Mutations in a minibinder against a peptidase C51 domain

The starting design was a 70-residue helical minibinder, modelled against a peptidase C51 domain-containing protein from unclassified Armatimonadota, of which the target sequence may be a single domain.

Target sequence: MQNAERAPVPGYSASEWATFMIPERALLLAAHAADTLRVRESGRNSGPHIDQYLAACGLQPGAPWCAAFVTYQLLQAGAERGQLPRNSASVCHWVHGSRFRVTADPAQARRGDLFAWCDRAAWRGHIGFIVRMRRTARGWLAETIEGNTNDAGSREGDGVYRRQRLWTPQLKVIKLTEAKWTPS

Starting design: MSWQDEAFDLFMKISGEDADRLYEEFAKQYGEKNGYSISDSSSWFLDVQDMMMENEEVFQAFKEFYEENR

Modelled complex:
């Protein structure tokens, strides 16, 4: 019960935390990184928190880190490494090499899923957490939390940010919320 | 019909591997002109689309690029 007074993020007890599924925990941790920690690069693809994200994937500072951010938050949420793609620092491994169901249909996306774009020609891409999907007059809009991005129209440099992304045909949903997670 | 509606319609029509190449080449050219670096932000592809939806000038530049490279 002493751990019941402190969750890893503000506003929750340990017992409340224990009731969340892994995707929800990861999303709350990502939101904490965006809203409270306000994670920013202090050098090219580097910084105190960013180095930790990369280290969780066995990488040195300086590598692209959007997938490392996702990996880190899932591990902090209680996911086991064996449940994640073997090369979880690679967006394309999330899209093509993971055990999770991947769909191009934004109507299937739920809070706690991931969105991703994989540029197969360059073997790189972008990935982030879906907070909410909204149907709008111009199709689907994803409210997201992303690493290795910036605030549109801002000159504060790369970091962890909340974004709104128009859904276009190049994006995929990675269905984390359908997975069976251990430890449950 | 607004230019944002036109941009959305174009994004929905462009698909497949050829689309990725077109967006990448435009982003490189426009990014270099405007101080972007692909190596600095993994989200550049989506940021270019967002910029087009937010800025008519950017969309018109993409439209010209697209017509020249169809």
């Amino acid at each position: 019960m002493q751990n019941a007074e402190r969750a890893p993020v503000p506003g929750y007890s340990a017992s409340e935390w224990a009731t969340f599924m892994i995707p929800e925990r990861a999303l709350l941790l990502a939101a904490h990184a965006a809203d409270t920690l306000r994670v920013r690069e202090s050098g090219r693809n580097s910084g105190p928190h960013i180095d930790q994200y990369l280290a969780a994937c066995g990488l040195q500072p300086g590598a692209p880190w959007c997938a490392a951010f996702v990996t880190y938050q899932l591990l902090q949420a209680g996911a086991e490494r064996g449940q994640l793609p073997r090369n979880s620092a690679s967006v394309c491994h999330w899209v093509h090499g993971s055990r999770f169901r991947v769909t191009a249909d934004p109507a299937q996306a739920r809070r706690g899923d991931l969105f991703a774009w994989c540029d197969r020609a360059a073997w790189r891409g972008h990935i982030g957490f879906i907070v909410r999907m909204r149907r709008t007059a111009r199709g689907w809009l994803a409210e997201t939390i992303e690493g290795n991005t910036n605030d549109a129209g801002s000159r504060e440099g790369d970091g962890v940010y909340r974004r709104q992304r128009l859904w276009t045909p190049q994006l995929k949903v990675i269905k984390l919320t359908e997975a069976k997670w251990t430890p449950s | 019909m607004s230019w944002q509606d036109e941009a959305f319609d174009l994004f929905m029509k462009i698909s497949g591997e050829d689309a990725d190449r077109l967006y990448e080449e435009f982003a490189k050219q426009y990014g270099e002109k405007n101080g972007y670096s692909i190596s600095d932000s993994s989200s550049w592809f989506l940021d270019v689309q967002d910029m087009m939806m937010e800025n008519e000038e950017v969309f018109q530049a993409f439209k010209e690029f697209y017509e020249e490279n169809r």

The binder's third helix lay across the target's strands. Its W44, F45 and L46 packed against a surface including target F115, W117 and L171, while its D47 and D50 formed salt bridges with target R163 and R165. At the head of this helix, binder S42 and S43 hydrogen-bonded to target H126, N148 and T149. The first helix reached target R138, L166, T168 and P169, and the second placed E24 beside target R124. All structures and effects described here are a model's predictions, plausible but untested by experiment. Each trial mutated the best design so far and was compared with it.

Trial 1. F11G, in the binder's first helix, scored far below the starting design. The phenylalanine had rested on target L166 and T168, and with glycine the model could not place the binder reliably. Glycine offers no side chain for packing and tends to destabilize helices, and either could explain the result.

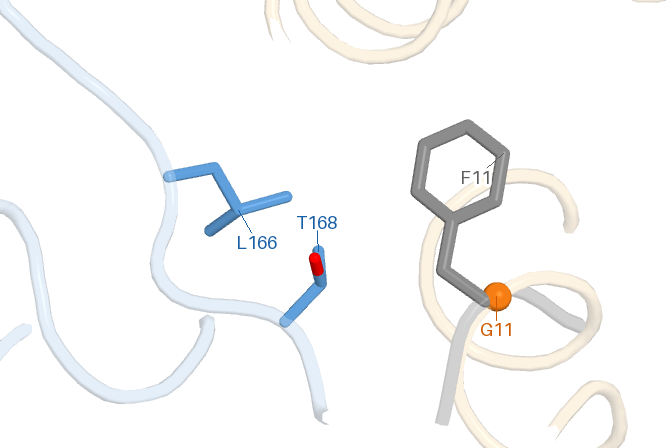
F11G laid onto the earlier pose near target L166 and T168, with the old side chain in gray, the new residue in orange and target residues in blue. Dashes in these pictures mark polar contacts in a single prediction; the description keeps to bonds found in a majority of the models.

Trial 2. In the third helix, D50T was computed to be unfavorable. Aspartate had paired with target R163 and R165, whereas threonine only grazed R165, suggesting that these arginines need a negative partner. Binder Q49 gained a hydrogen bond to target Q170, but binder S2 and D5 lost their hold on target R138.

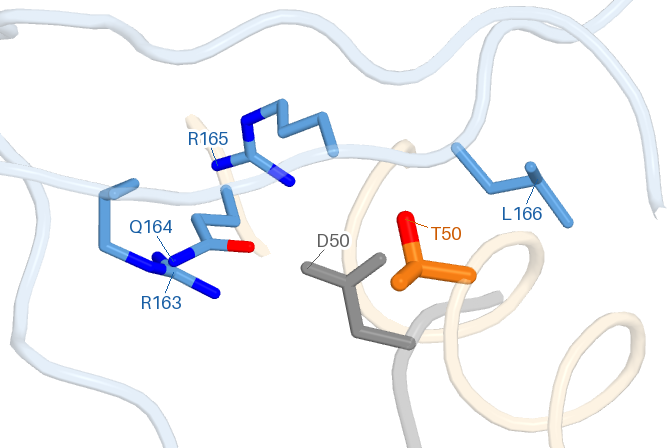
D50T beside target R163, Q164, R165 and L166.

Trial 3. D5P, early in the first helix, was expected to hurt. The salt bridge to target R138 disappeared, and binder S2 and F8 also left that arginine. Proline cannot supply the missing charge and may have distorted the helix as well.

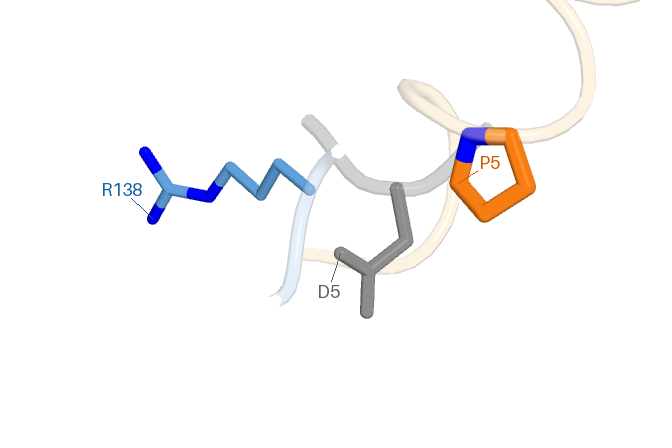
D5P beside target R138.

Trial 4. The mutation I38D, in the loop before the third helix, was computed to be strongly unfavorable. No dependable pose emerged, although the isoleucine had made no lasting contact with the target. Its hydrophobic side chain may instead have supported the binder's own fold.

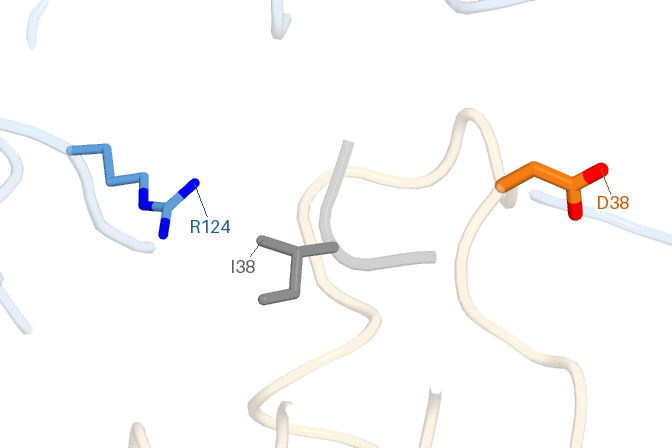
I38D laid onto the earlier pose, near target R124.

Trial 5. With S43T, the design scored far below the starting design. Serine had packed against target H126 and T149 and hydrogen-bonded to the latter, but the variant's placement was uncertain. Threonine keeps the hydroxyl and adds only a methyl group, so this site probably has little room to spare.

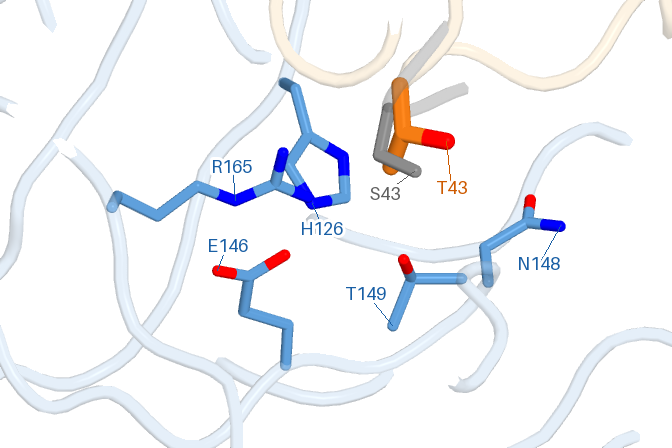
S43T among target H126, E146, N148, T149 and R165.

Trial 6. D5W was computed to be unfavorable. Tryptophan found no stable contact in place of the salt bridge to target R138, binder S2 lost its hydrogen bond there, and binder W44 left target W117. Since proline and tryptophan both scored lower, the missing charge was the simplest shared explanation.

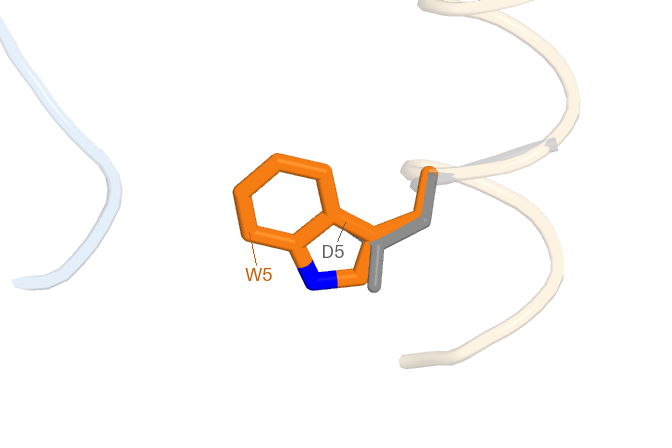
D5W, with the old binder laid onto the new pose and no target residue close enough to draw.

Trial 7. D18F, in the second helix, scored far above the starting design and became the best design so far. Neither side chain made steady contact with the target. Elsewhere, binder D20 and the G16 backbone gained hydrogen bonds to target Q170, and the binder S41 backbone gained one to target D158, while F8 and Q49 gave up some packing. The benefit was presumably indirect, perhaps arising from a change in how the helices settled.

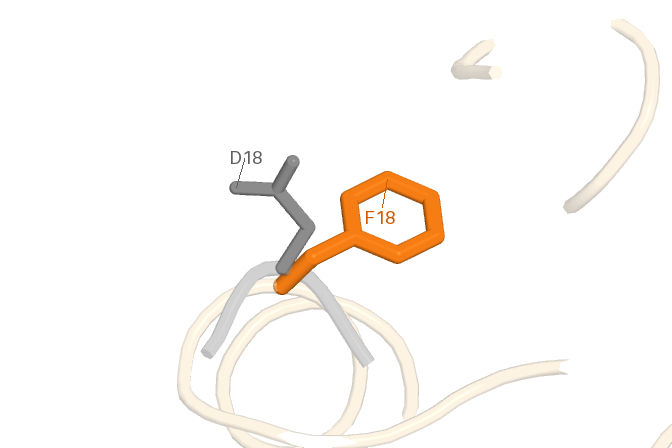
D18F, with no target residue close enough to draw.

Trial 8. Together, Q4H, F11L and E17P scored about level with the best design so far and were not kept. Histidine, like glutamine, only brushed target R138, and proline lost the glutamate's faint contact with target A121. Leucine sat more loosely against target T168 than phenylalanine had, while binder M12 shifted from target P169 onto L166 and T168, possibly compensating.

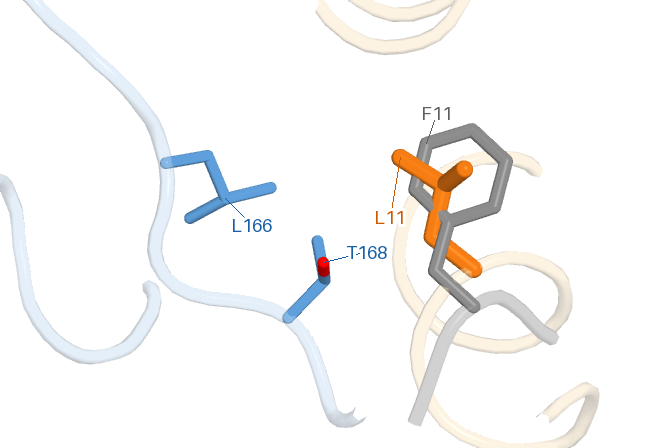
F11L beside target L166 and T168.

Trial 9. W44F, in the third helix, was expected to hurt badly. Tryptophan had packed against target W117 and R124, whereas phenylalanine held on to neither. The larger indole ring, well suited to both aromatic and arginine neighbors, was apparently needed to span this surface.

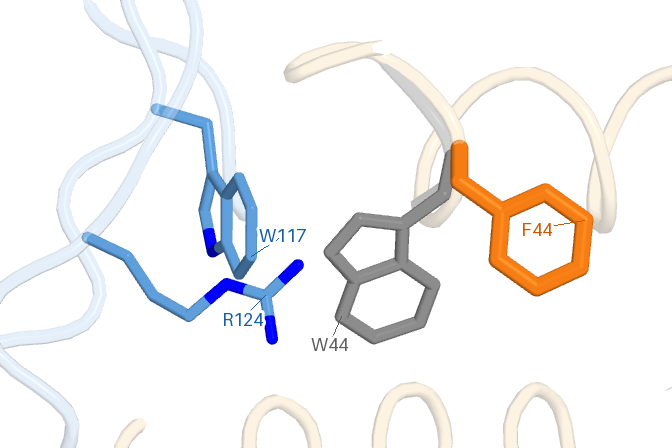
W44F beside target W117 and R124.

Trial 10. The charge reversal E24K, in the second helix, scored below the best design so far. Glutamate had formed a salt bridge with target R124 despite lying near the like charge of target D119. Lysine paired with D119 instead, but binder G16 and D20 lost their hydrogen bonds to target Q170. The new pairing, even with some added contacts elsewhere, seemed a poor exchange.

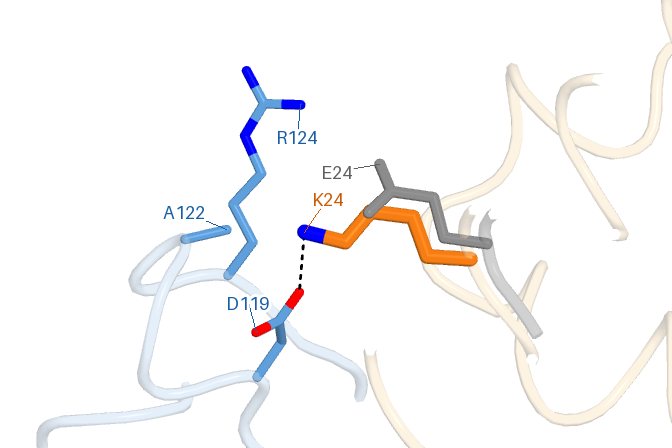
E24K near target D119, A122 and R124.

Trial 11. D40Y, in the loop before the third helix, was computed to be highly unfavorable. Aspartate had packed against the target's R44 and formed a salt bridge with it, while tyrosine made no lasting contact. Hydrogen bonds to target W117, R138 and Q170 also vanished, suggesting a disturbance well beyond the one charge pair.

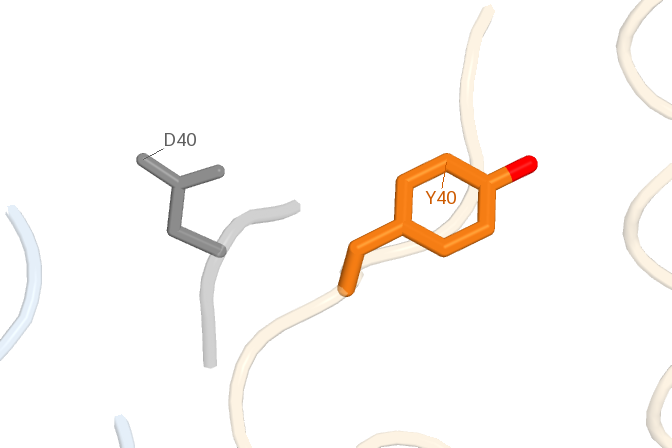
D40Y, with the old binder laid onto the new pose and no target residue close enough to draw.

Trial 12. The combination of S41K, S43N and D47G, around the start of the third helix, scored far below the best design so far and could not be positioned with confidence. Previously, the S41 backbone had bonded to target D158, S43 had engaged target H126 and T149, and D47 had paired with target R163 and R165. Crowding at position 43 would agree with trial 5, but no single mutation could be blamed.

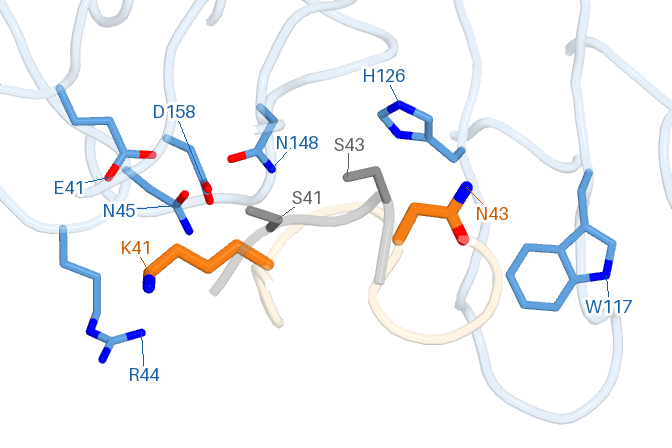
S43N and S41K among target E41, R44, N45, W117, H126, N148 and D158.

Trial 13. In the third helix, F45N was expected to hurt considerably. Phenylalanine had packed on target W117 and Q170. Asparagine still touched W117 and formed a hydrogen bond to Q170, while several contacts of the first two helices rearranged. A small polar amide was probably an inadequate substitute for hydrophobic surface here.

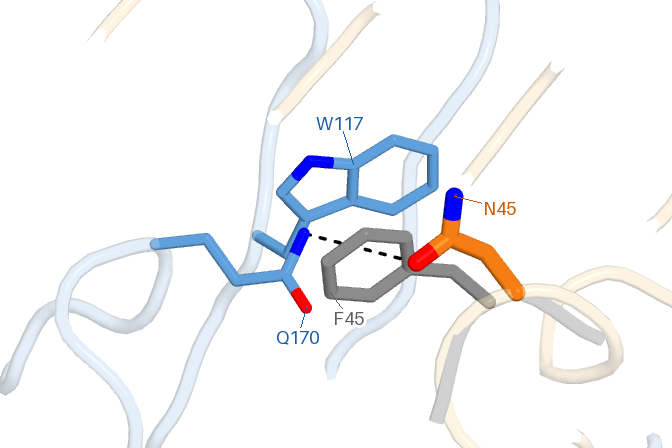
F45N beside target W117 and Q170.

Trial 14. F45L was computed to be favorable and joined D18F in the best design so far. Leucine preserved the packing on target W117 and Q170. Binder S41, L46 and Q49 gained packing on target T149, W117 and T168, respectively, although the bonds to target R44 and D158 were lost. Read with trial 13, this suggested that the position needed hydrophobicity rather than a ring, and that a smaller side chain let its neighbors settle closer.

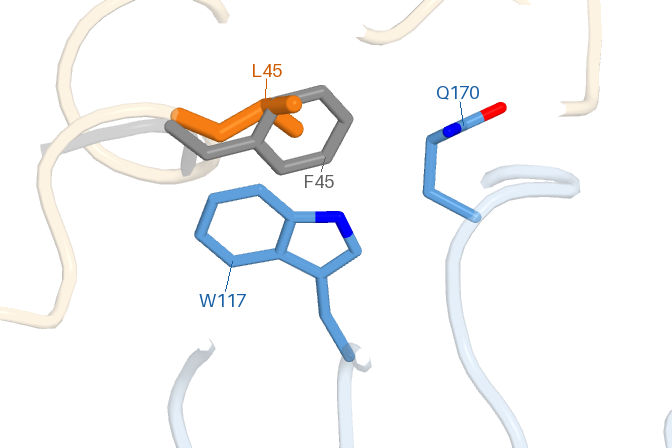
F45L beside target W117 and Q170.

Trial 15. Q4E, D20F and E32K were jointly expected to make little difference and were not carried forward. Glutamate at position 4 packed more closely on target R138, and position 32 stayed clear of the target. Phenylalanine at position 20 replaced hydrogen bonds to target W117 and Q170 with packing on those residues, C118 and D119, and removed the like charge beside D119. Gains and losses may have cancelled.

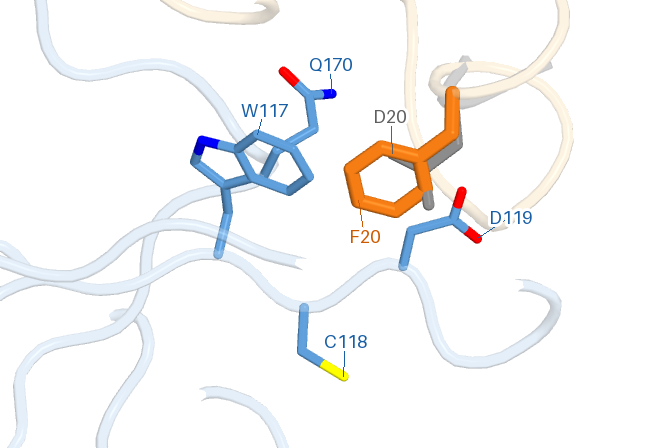
D20F against target W117, C118, D119 and Q170.

Trial 16. The set F11I, Y36I and S39M scored above the best design so far and was kept. Isoleucine at position 11 packed on target L166 as well as T168, where phenylalanine had held only T168. In the binder's loop, position 36 remained without steady target contact, and position 39 traded a glancing contact with target N150 for one with R124. Better packing at position 11 was a plausible contributor, but its effect was not isolated.

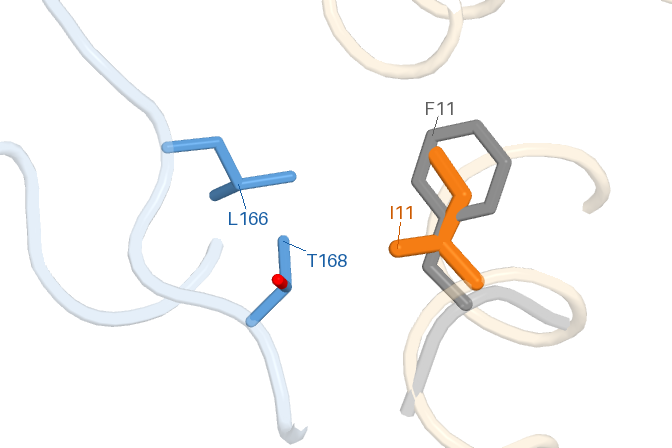
F11I beside target L166 and T168.

The best design overall carried F11I, D18F, Y36I, S39M and F45L. It scored far above the starting design, and its interface was predicted with confidence.

Final design: MSWQDEAFDLIMKISGEFADRLYEEFAKQYGEKNGISIMDSSSWLLDVQDMMMENEEVFQAFKEFYEENR

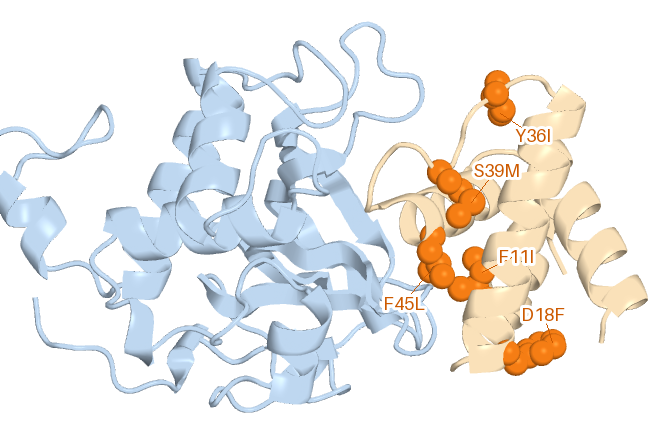
The whole final complex, with the target in pale blue, the binder in pale orange and side chains that differ from the start as orange spheres.

The predictions favored a binder whose third helix carried the center of the interface: tryptophan at position 44 against target W117, with leucines at 45 and 46 extending the hydrophobic contact toward target Q170, F115 and L171. Serines at 42 and 43 supplied compact hydrogen bonding to target H126, N148 and T149. The target's arginines were best met by acidic side chains, with binder D5 facing R138, E24 facing R124, and D47 and D50 facing R163 and R165, although D47 was never tested alone. Position 11 suited a hydrophobic side chain against target L166 and T168. Away from steady target contact, phenylalanine was preferred to aspartate at position 18, as was isoleucine at 38.

The changes to avoid, on these predictions, were glycine at 11, a larger side chain at 43, a smaller ring at 44, a polar amide at 45, and replacement of the acidic residues at 5, 24 or 50. Tyrosine in place of D40 was also disfavored, even though the final design no longer showed that residue's salt bridge.